User: The target is the ricin B lectin domain-containing protein from Thalassobaculum.

Target sequence: MSLSDFSMTTGLSAALPVMLHNVFTANLVARTAEWPHNYGLCAYSGTVIGGPTRWFFLQYQENYFKITNQKANTCVIANSGGEVRAHDGGDYPDQYWSLEPVAGASNVVRILNRMYGVYLYDPNPPGTTGTLSCGPVKTANETRWNWKLLG

Starting minibinder: MSERDSRQRLALSSAFLDALTDVNNPDTRPDEARRSFEEFLRVVAEADGEEREFGDLLVDKLYGLIADLVDEGSERAEEFYRRAAEFRRRRRR

Modelled complex:
Amino acid sequence: MSLSDFSMTTGLSAALPVMLHNVFTANLVARTAEWPHNYGLCAYSGTVIGGPTRWFFLQYQENYFKITNQKANTCVIANSGGEVRAHDGGDYPDQYWSLEPVAGASNVVRILNRMYGVYLYDPNPPGTTGTLSCGPVKTANETRWNWKLLG
Amino acid sequence: MSERDSRQRLALSSAFLDALTDVNNPDTRPDEARRSFEEFLRVVAEADGEEREFGDLLVDKLYGLIADLVDEGSERAEEFYRRAAEFRRRRRR
């Protein structure tokens, strides 16, 4: 499925932020300034939703997105060591992600890093704020993200 | 995790996210927020095994949010608060 087709069916666009809610842990992807949460990024277990939990998917080429927190002017990046961070934007290859649909679940995706071939996942116990990670694990529920448009 | 448990987890996750969003957002129509909230409680009530514990975790989280909204003066949240308190009380019996 092309990014154009995906955007038309889901309503995903740069103008509408989303929340990313982990199916296994119930945590949200959130921008934070506090260490040690992956250099300004965490799996957030709270229920206060606002700027830190709101992400724009800015299309890049046909199949990729920058995942940006507009208030913090930062994007989600990965590295080869399994870390994910919120980092200043630029033309760097580690900031591009694709959305891999999960069969049988219309609003659920896995989030795959273009550069490293790793999936965003939440390694924390359910309902526990902690560090986000990325890795090759794609069958665990921790790599399934339920997205919700905010509009 | 079995296919059935996986389906329950997804249903809980989706219903929670809808309820969390609609309860939080003052621009959501009251009847829509009520529908999302009650659907969440229904899904929690049907969950069993490990998914019952996950559902209880989610109810406790939403209850905490609703209590905060009541403390901030939201009259809409008072309805949710009473309903969630009753639901939690009945589950503890």

All structures and changes in binding discussed here are predictions rather than measurements.

What happens with Arg9Ala and Lys61Leu? In the binder's first helix, Arg9 touches the target's Val23 and Phe24 and hydrogen-bonds to the Phe24 backbone. In its third, Lys61 bonds to the backbone of target Ser45.

Expert: The design ranks much lower. Ala9 touches only Val23, Leu61 just grazes the target, and the binder shifts. Neither new side chain can hydrogen-bond, so the pair probably removes anchors from both helices. The starting design remains the parent.

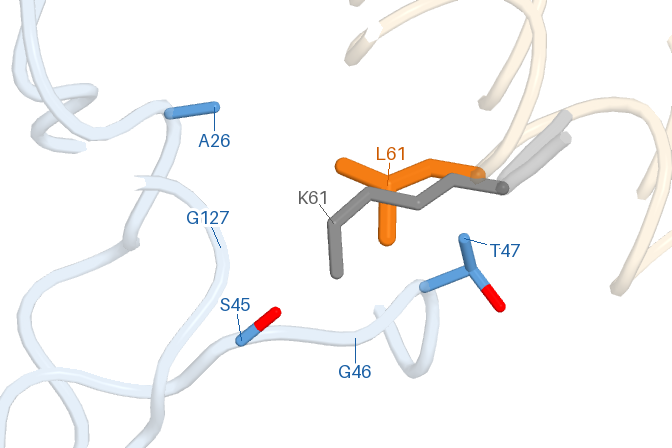
Lys61Leu near target Ala26, Ser45 and Thr47, with the old side chain gray, the new one orange and target residues blue. These views use one predicted model apiece and draw its polar contacts as dashes; only those that persist from model to model count as bonds in the text.

User: And Leu17Phe? Leu17, in the first helix, rests on the target's His21, Asn146 and Lys148.

Expert: This one ranks higher and becomes the parent. Phe17 keeps those partners and adds Met19 and Trp147, while binder Phe16 gains target Ala26. The broad ring likely covers these target strands more fully than leucine can.

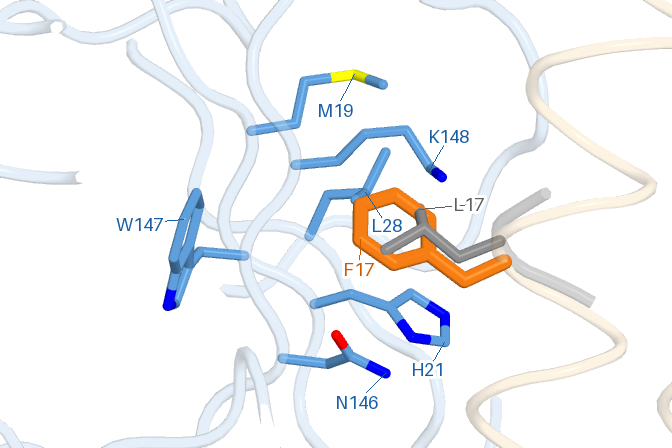
Leu17Phe among target Met19, His21, Asn146, Trp147 and Lys148.

User: What about Arg9His with Asn24Gln? Arg9 holds the target's Val23–Phe24 loop, while binder Asn24 bonds to the backbone of target Thr47 and touches Ile49.

Expert: Together they rank higher, and both are carried forward. His9 bonds to the backbones of both Val23 and Phe24, and the longer Gln24 to those of Thr47 and Ile49. Better pairing with exposed loop backbone may explain the gain, though neither mutation can be credited alone.

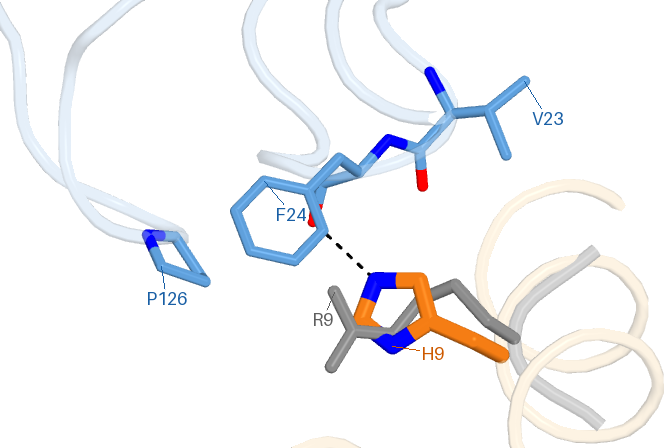
Arg9His beside target Val23, Phe24 and Pro126.

User: How do His9Leu, Phe17Leu and Lys61Phe fare? His9 bonds to the target's Val23–Phe24 loop, Phe17 covers the strands around His21, and Lys61 contacts Ser45 and Gly127.

Expert: They rank far below the parent. The binder adopts a different pose, with none of these positions in steady contact. Losing the ring and the hydrogen bonds at once probably leaves too little to hold the original arrangement.

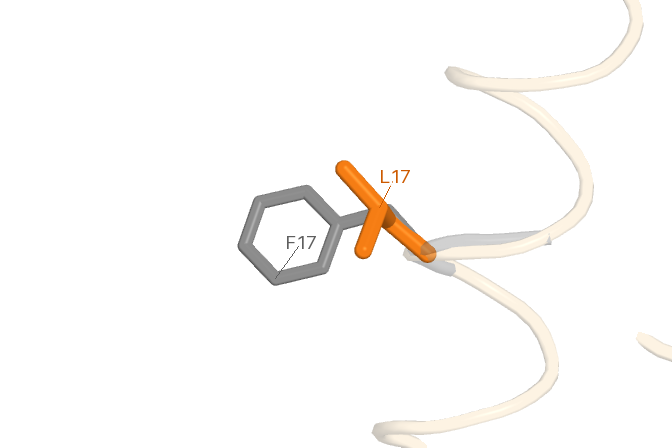
Phe17Leu, with the parent overlaid on this design's pose and no target residue near enough to draw.

User: Take Phe17Ile, Leu58Ala and Leu65Met. Phe17 lies on the target's strands, while in the third helix Leu58 brushes target Ala26 and Leu65 touches Thr47.

Expert: That design ranks much lower. Ile17 reaches only Met19 and His21, Ala58 has no lasting contact, and Met65 stays on Thr47. A new salt bridge from binder Asp22 to target Lys148 does not compensate. Reduced coverage at position 17 is a plausible contributor.

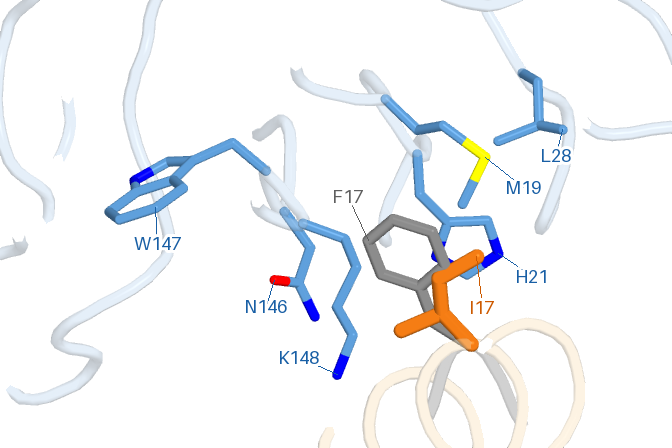
Phe17Ile with target Met19, His21 and Asn146 through Lys148.

User: What of Ser13Gly, Asp18Trp and Leu20Thr, all in the first helix? Ser13 bonds to the backbone of target Asn22 and Val23, Asp18 forms a salt bridge with Lys148, and Leu20 touches Thr47.

Expert: The ranking falls steeply. Gly13 and Thr20 hardly reach the target, and Trp18 leans on Lys148 without a complementary charge, although binder Asp22 supplies one. Lost hydrogen bonds, thinner packing and glycine's tendency to loosen helices could all contribute.

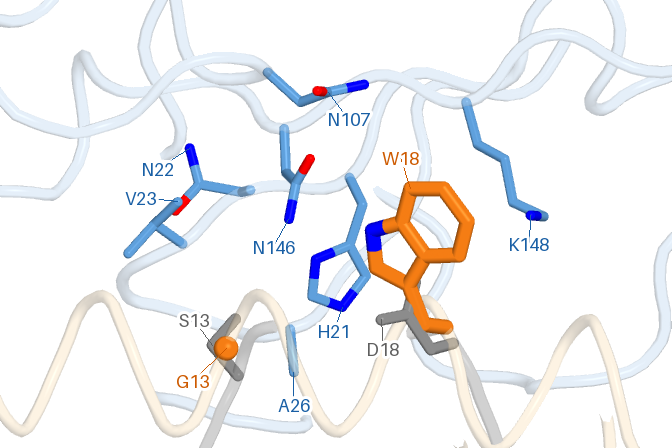
Ser13Gly and Asp18Trp near target His21, Asn22, Val23 and Lys148.

User: Suppose Phe17Leu comes with Leu65Phe, changing the ring over target His21 and the leucine against Thr47?

Expert: It ranks far lower. Leu17 keeps only His21 and Lys148, binder Phe16 loses Ala26, and Phe65 still touches Thr47. This undoes the earlier gain at position 17, which likely explains some of the drop, but the bulkier Phe65 may also cost something.

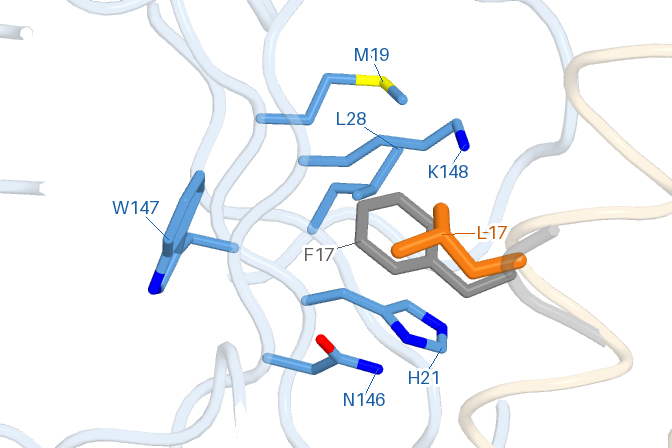
Phe17Leu facing target Met19, His21, Trp147 and Lys148.

User: And Leu10Met, Phe16Leu and Phe17Gln? These first-helix residues sit on target Val23, Ala26 and the patch around His21, respectively.

Expert: The design ranks much lower, with no reliable placement on the target, so its contacts cannot be read. Replacing both rings, one with a polar amide, may remove too much hydrophobic surface.

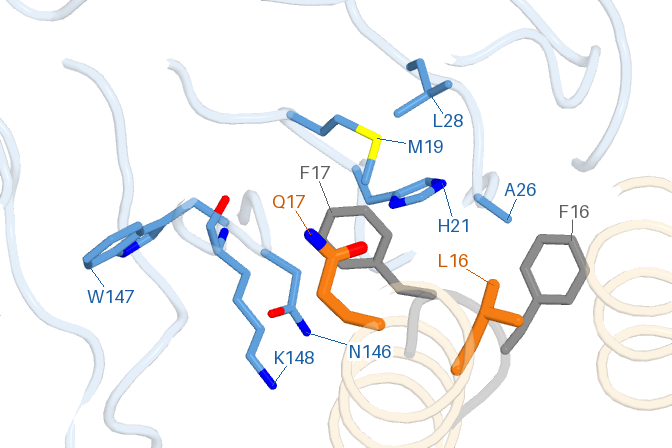
Phe17Gln and Phe16Leu with target Met19, His21, Ala26 and Trp147.

User: What does Lys61Gln do alone? Lys61 bonds to the target's Ser45 backbone and lies against Gly127.

Expert: It ranks far lower. Gln61 preserves the Ser45 bond but loses Gly127, so that bond alone is apparently insufficient. Lysine's reach or positive charge may matter, though the contacts hardly account for so large a drop.

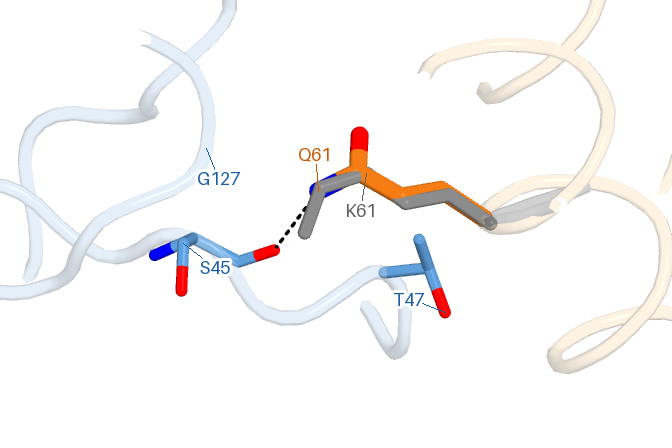
Lys61Gln near target Ser45, Thr47 and Gly127.

User: How about Leu10Ile, where the leucine touches target Val23?

Expert: The design ranks lower. Ile10 keeps Val23 and adds target Arg144, to which binder Ser6 now hydrogen-bonds. These added contacts do not explain the decline; perhaps isoleucine's branching near the backbone suits this helical position less well.

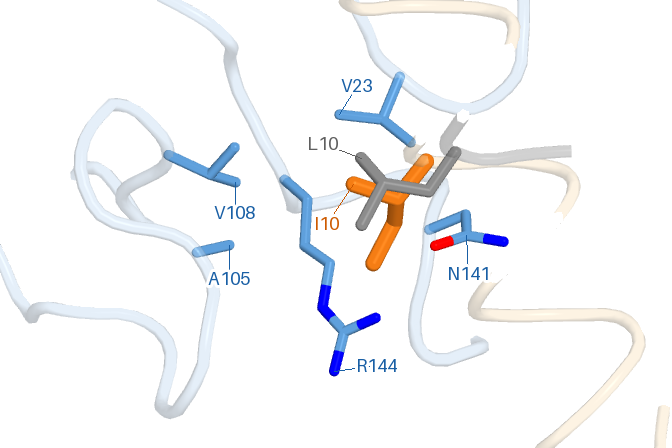
Leu10Ile beside target Val23, Val108 and Arg144.

User: Consider Ser14Leu, Phe17Tyr and Lys61His. Ser14 hydrogen-bonds to target Asn146, Phe17 packs alongside it, and Lys61 spans Ser45 and Gly127.

Expert: This combination ranks much lower, and its pose is uncertain. Leucine cannot make serine's bond, and histidine lacks lysine's reach. Either could be responsible, so tyrosine at 17 cannot be judged separately.

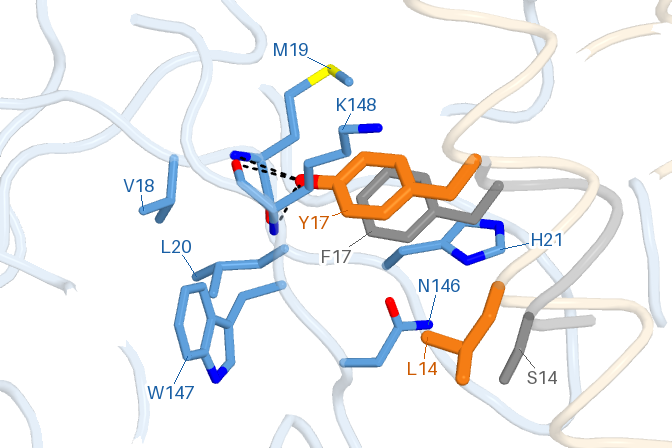
Phe17Tyr and Ser14Leu near target Met19, His21, Asn146 and Lys148.

User: What about Leu10Met, Phe16Leu and Leu58Tyr? Leu10 touches target Val23, Phe16 rests on Ala26, and Leu58 only skims Ala26.

Expert: They land far lower in the ranking. Met10 extends to target Ala105 and Val108, and Tyr58 settles on Ala26, but Leu16 scarcely touches it and binder Phe54 loses it. Tyrosine may be displacing better packing by the parent's phenylalanines.

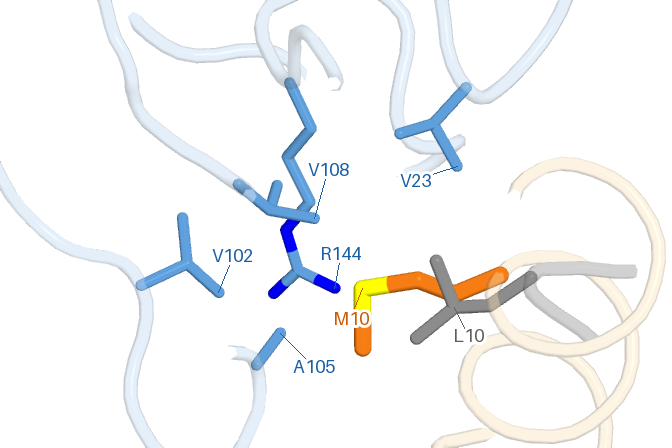
Leu10Met with target Val23, Ala105 and Val108.

User: And Leu20His, Thr21Phe and Leu57Trp? Binder Leu20 touches target Thr47, Thr21 touches Lys148, and Leu57, in the third helix, touches Pro126.

Expert: The design ranks much lower and yields no trustworthy pose. The larger rings may crowd the interface, but no individual clash can be established.

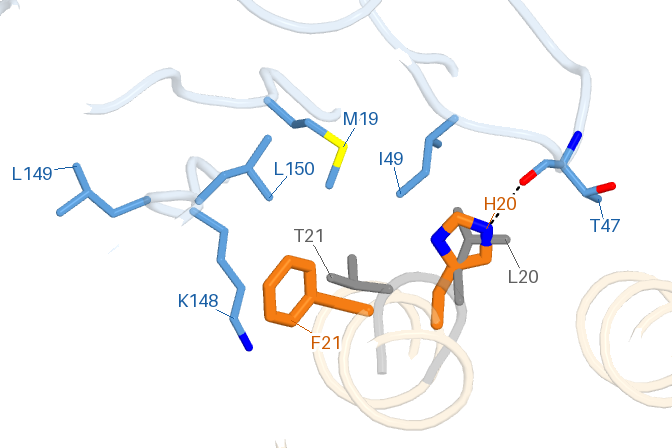
Thr21Phe and Leu20His near target Met19, Thr47, Ile49 and Lys148.

User: How do Ser6Gln, Leu20Ile and Leu57Met compare? Ser6 lies at the fringe of target Asn141 and Arg144, Leu20 on Thr47, and Leu57 on Pro126.

Expert: They rank higher, giving a new parent. Gln6 only grazes Asn141, Ile20 keeps Thr47, and Met57 reaches Gly127 as well as Pro126. Flexible methionine may follow that loop more closely, though its contribution is not isolated.

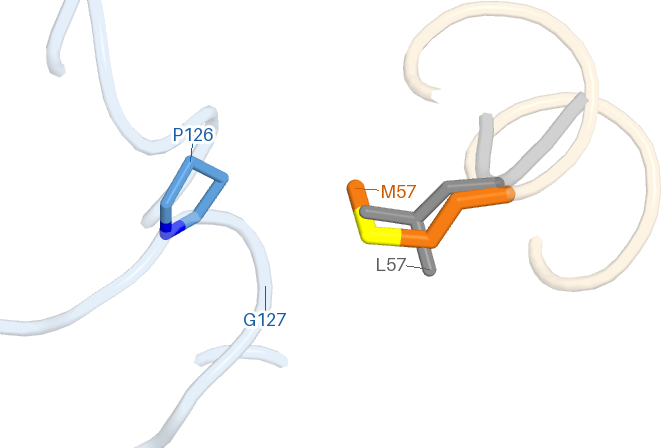
Leu57Met against target Pro126 and Gly127.

User: What does Leu10Arg do to the leucine's contact with target Val23?

Expert: The design ranks lower. Arg10 still touches Val23 but brings its positive charge near target Arg144, and binder His9 loses its bond to the Val23 backbone. Repulsion plausibly contributes, although neutral isoleucine also ranks lower here, suggesting that leucine's shape matters too.

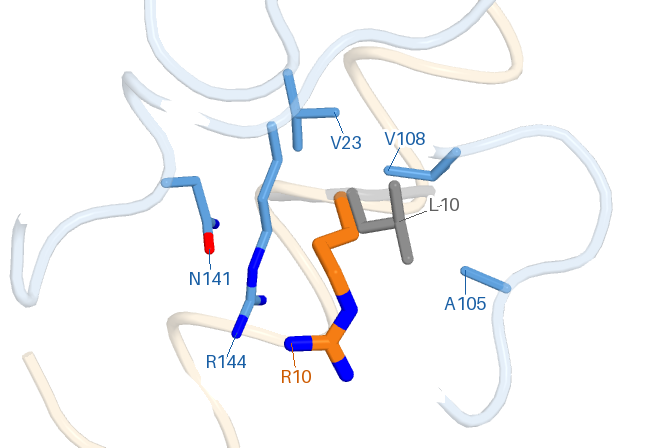
Leu10Arg near target Val23, Asn141 and Arg144.

User: Which design is best overall, and what does this target want?

Expert: The best carries Ser6Gln, Arg9His, Leu17Phe, Leu20Ile, Asn24Gln and Leu57Met. It ranks far above the start, with a confidently predicted interface.

Final sequence: MSERDQRQHLALSSAFFDAITDVQNPDTRPDEARRSFEEFLRVVAEADGEEREFGDMLVDKLYGLIADLVDEGSERAEEFYRRAAEFRRRRRR

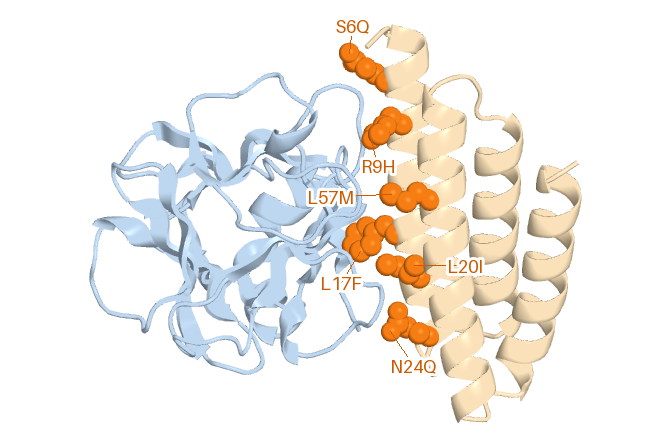
The final complex, with the target pale blue, the binder pale orange and side chains that differ from the start as orange spheres.

The predictions favor phenylalanine at binder position 17, spread across target Met19, His21, Leu28 and Asn146 through Lys148. Lys61, against target Ser45 and Gly127, and Leu10, against Val23, also have support from single mutations.

Around these, they favor polar side chains that pair with loop backbone: His9 and Ser13 along target Asn22 to Phe24, and Gln24 at Thr47 and Ile49. Binder Ser14 bonds to Asn146, and Asp18 complements Lys148. Hydrophobic packing completes the interface, with binder Phe16 and Phe54 on Ala26, Ile20 and Leu65 on Thr47, and Met57 on Pro126 and Gly127. These preferences are less certain, resting on combined mutations or modelled contacts alone.

The predictions argue against shrinking position 17, replacing Lys61, putting isoleucine or arginine at 10, and combinations that strip out hydrogen bonds or add several bulky rings. Extra contacts alone do not ensure better predicted binding.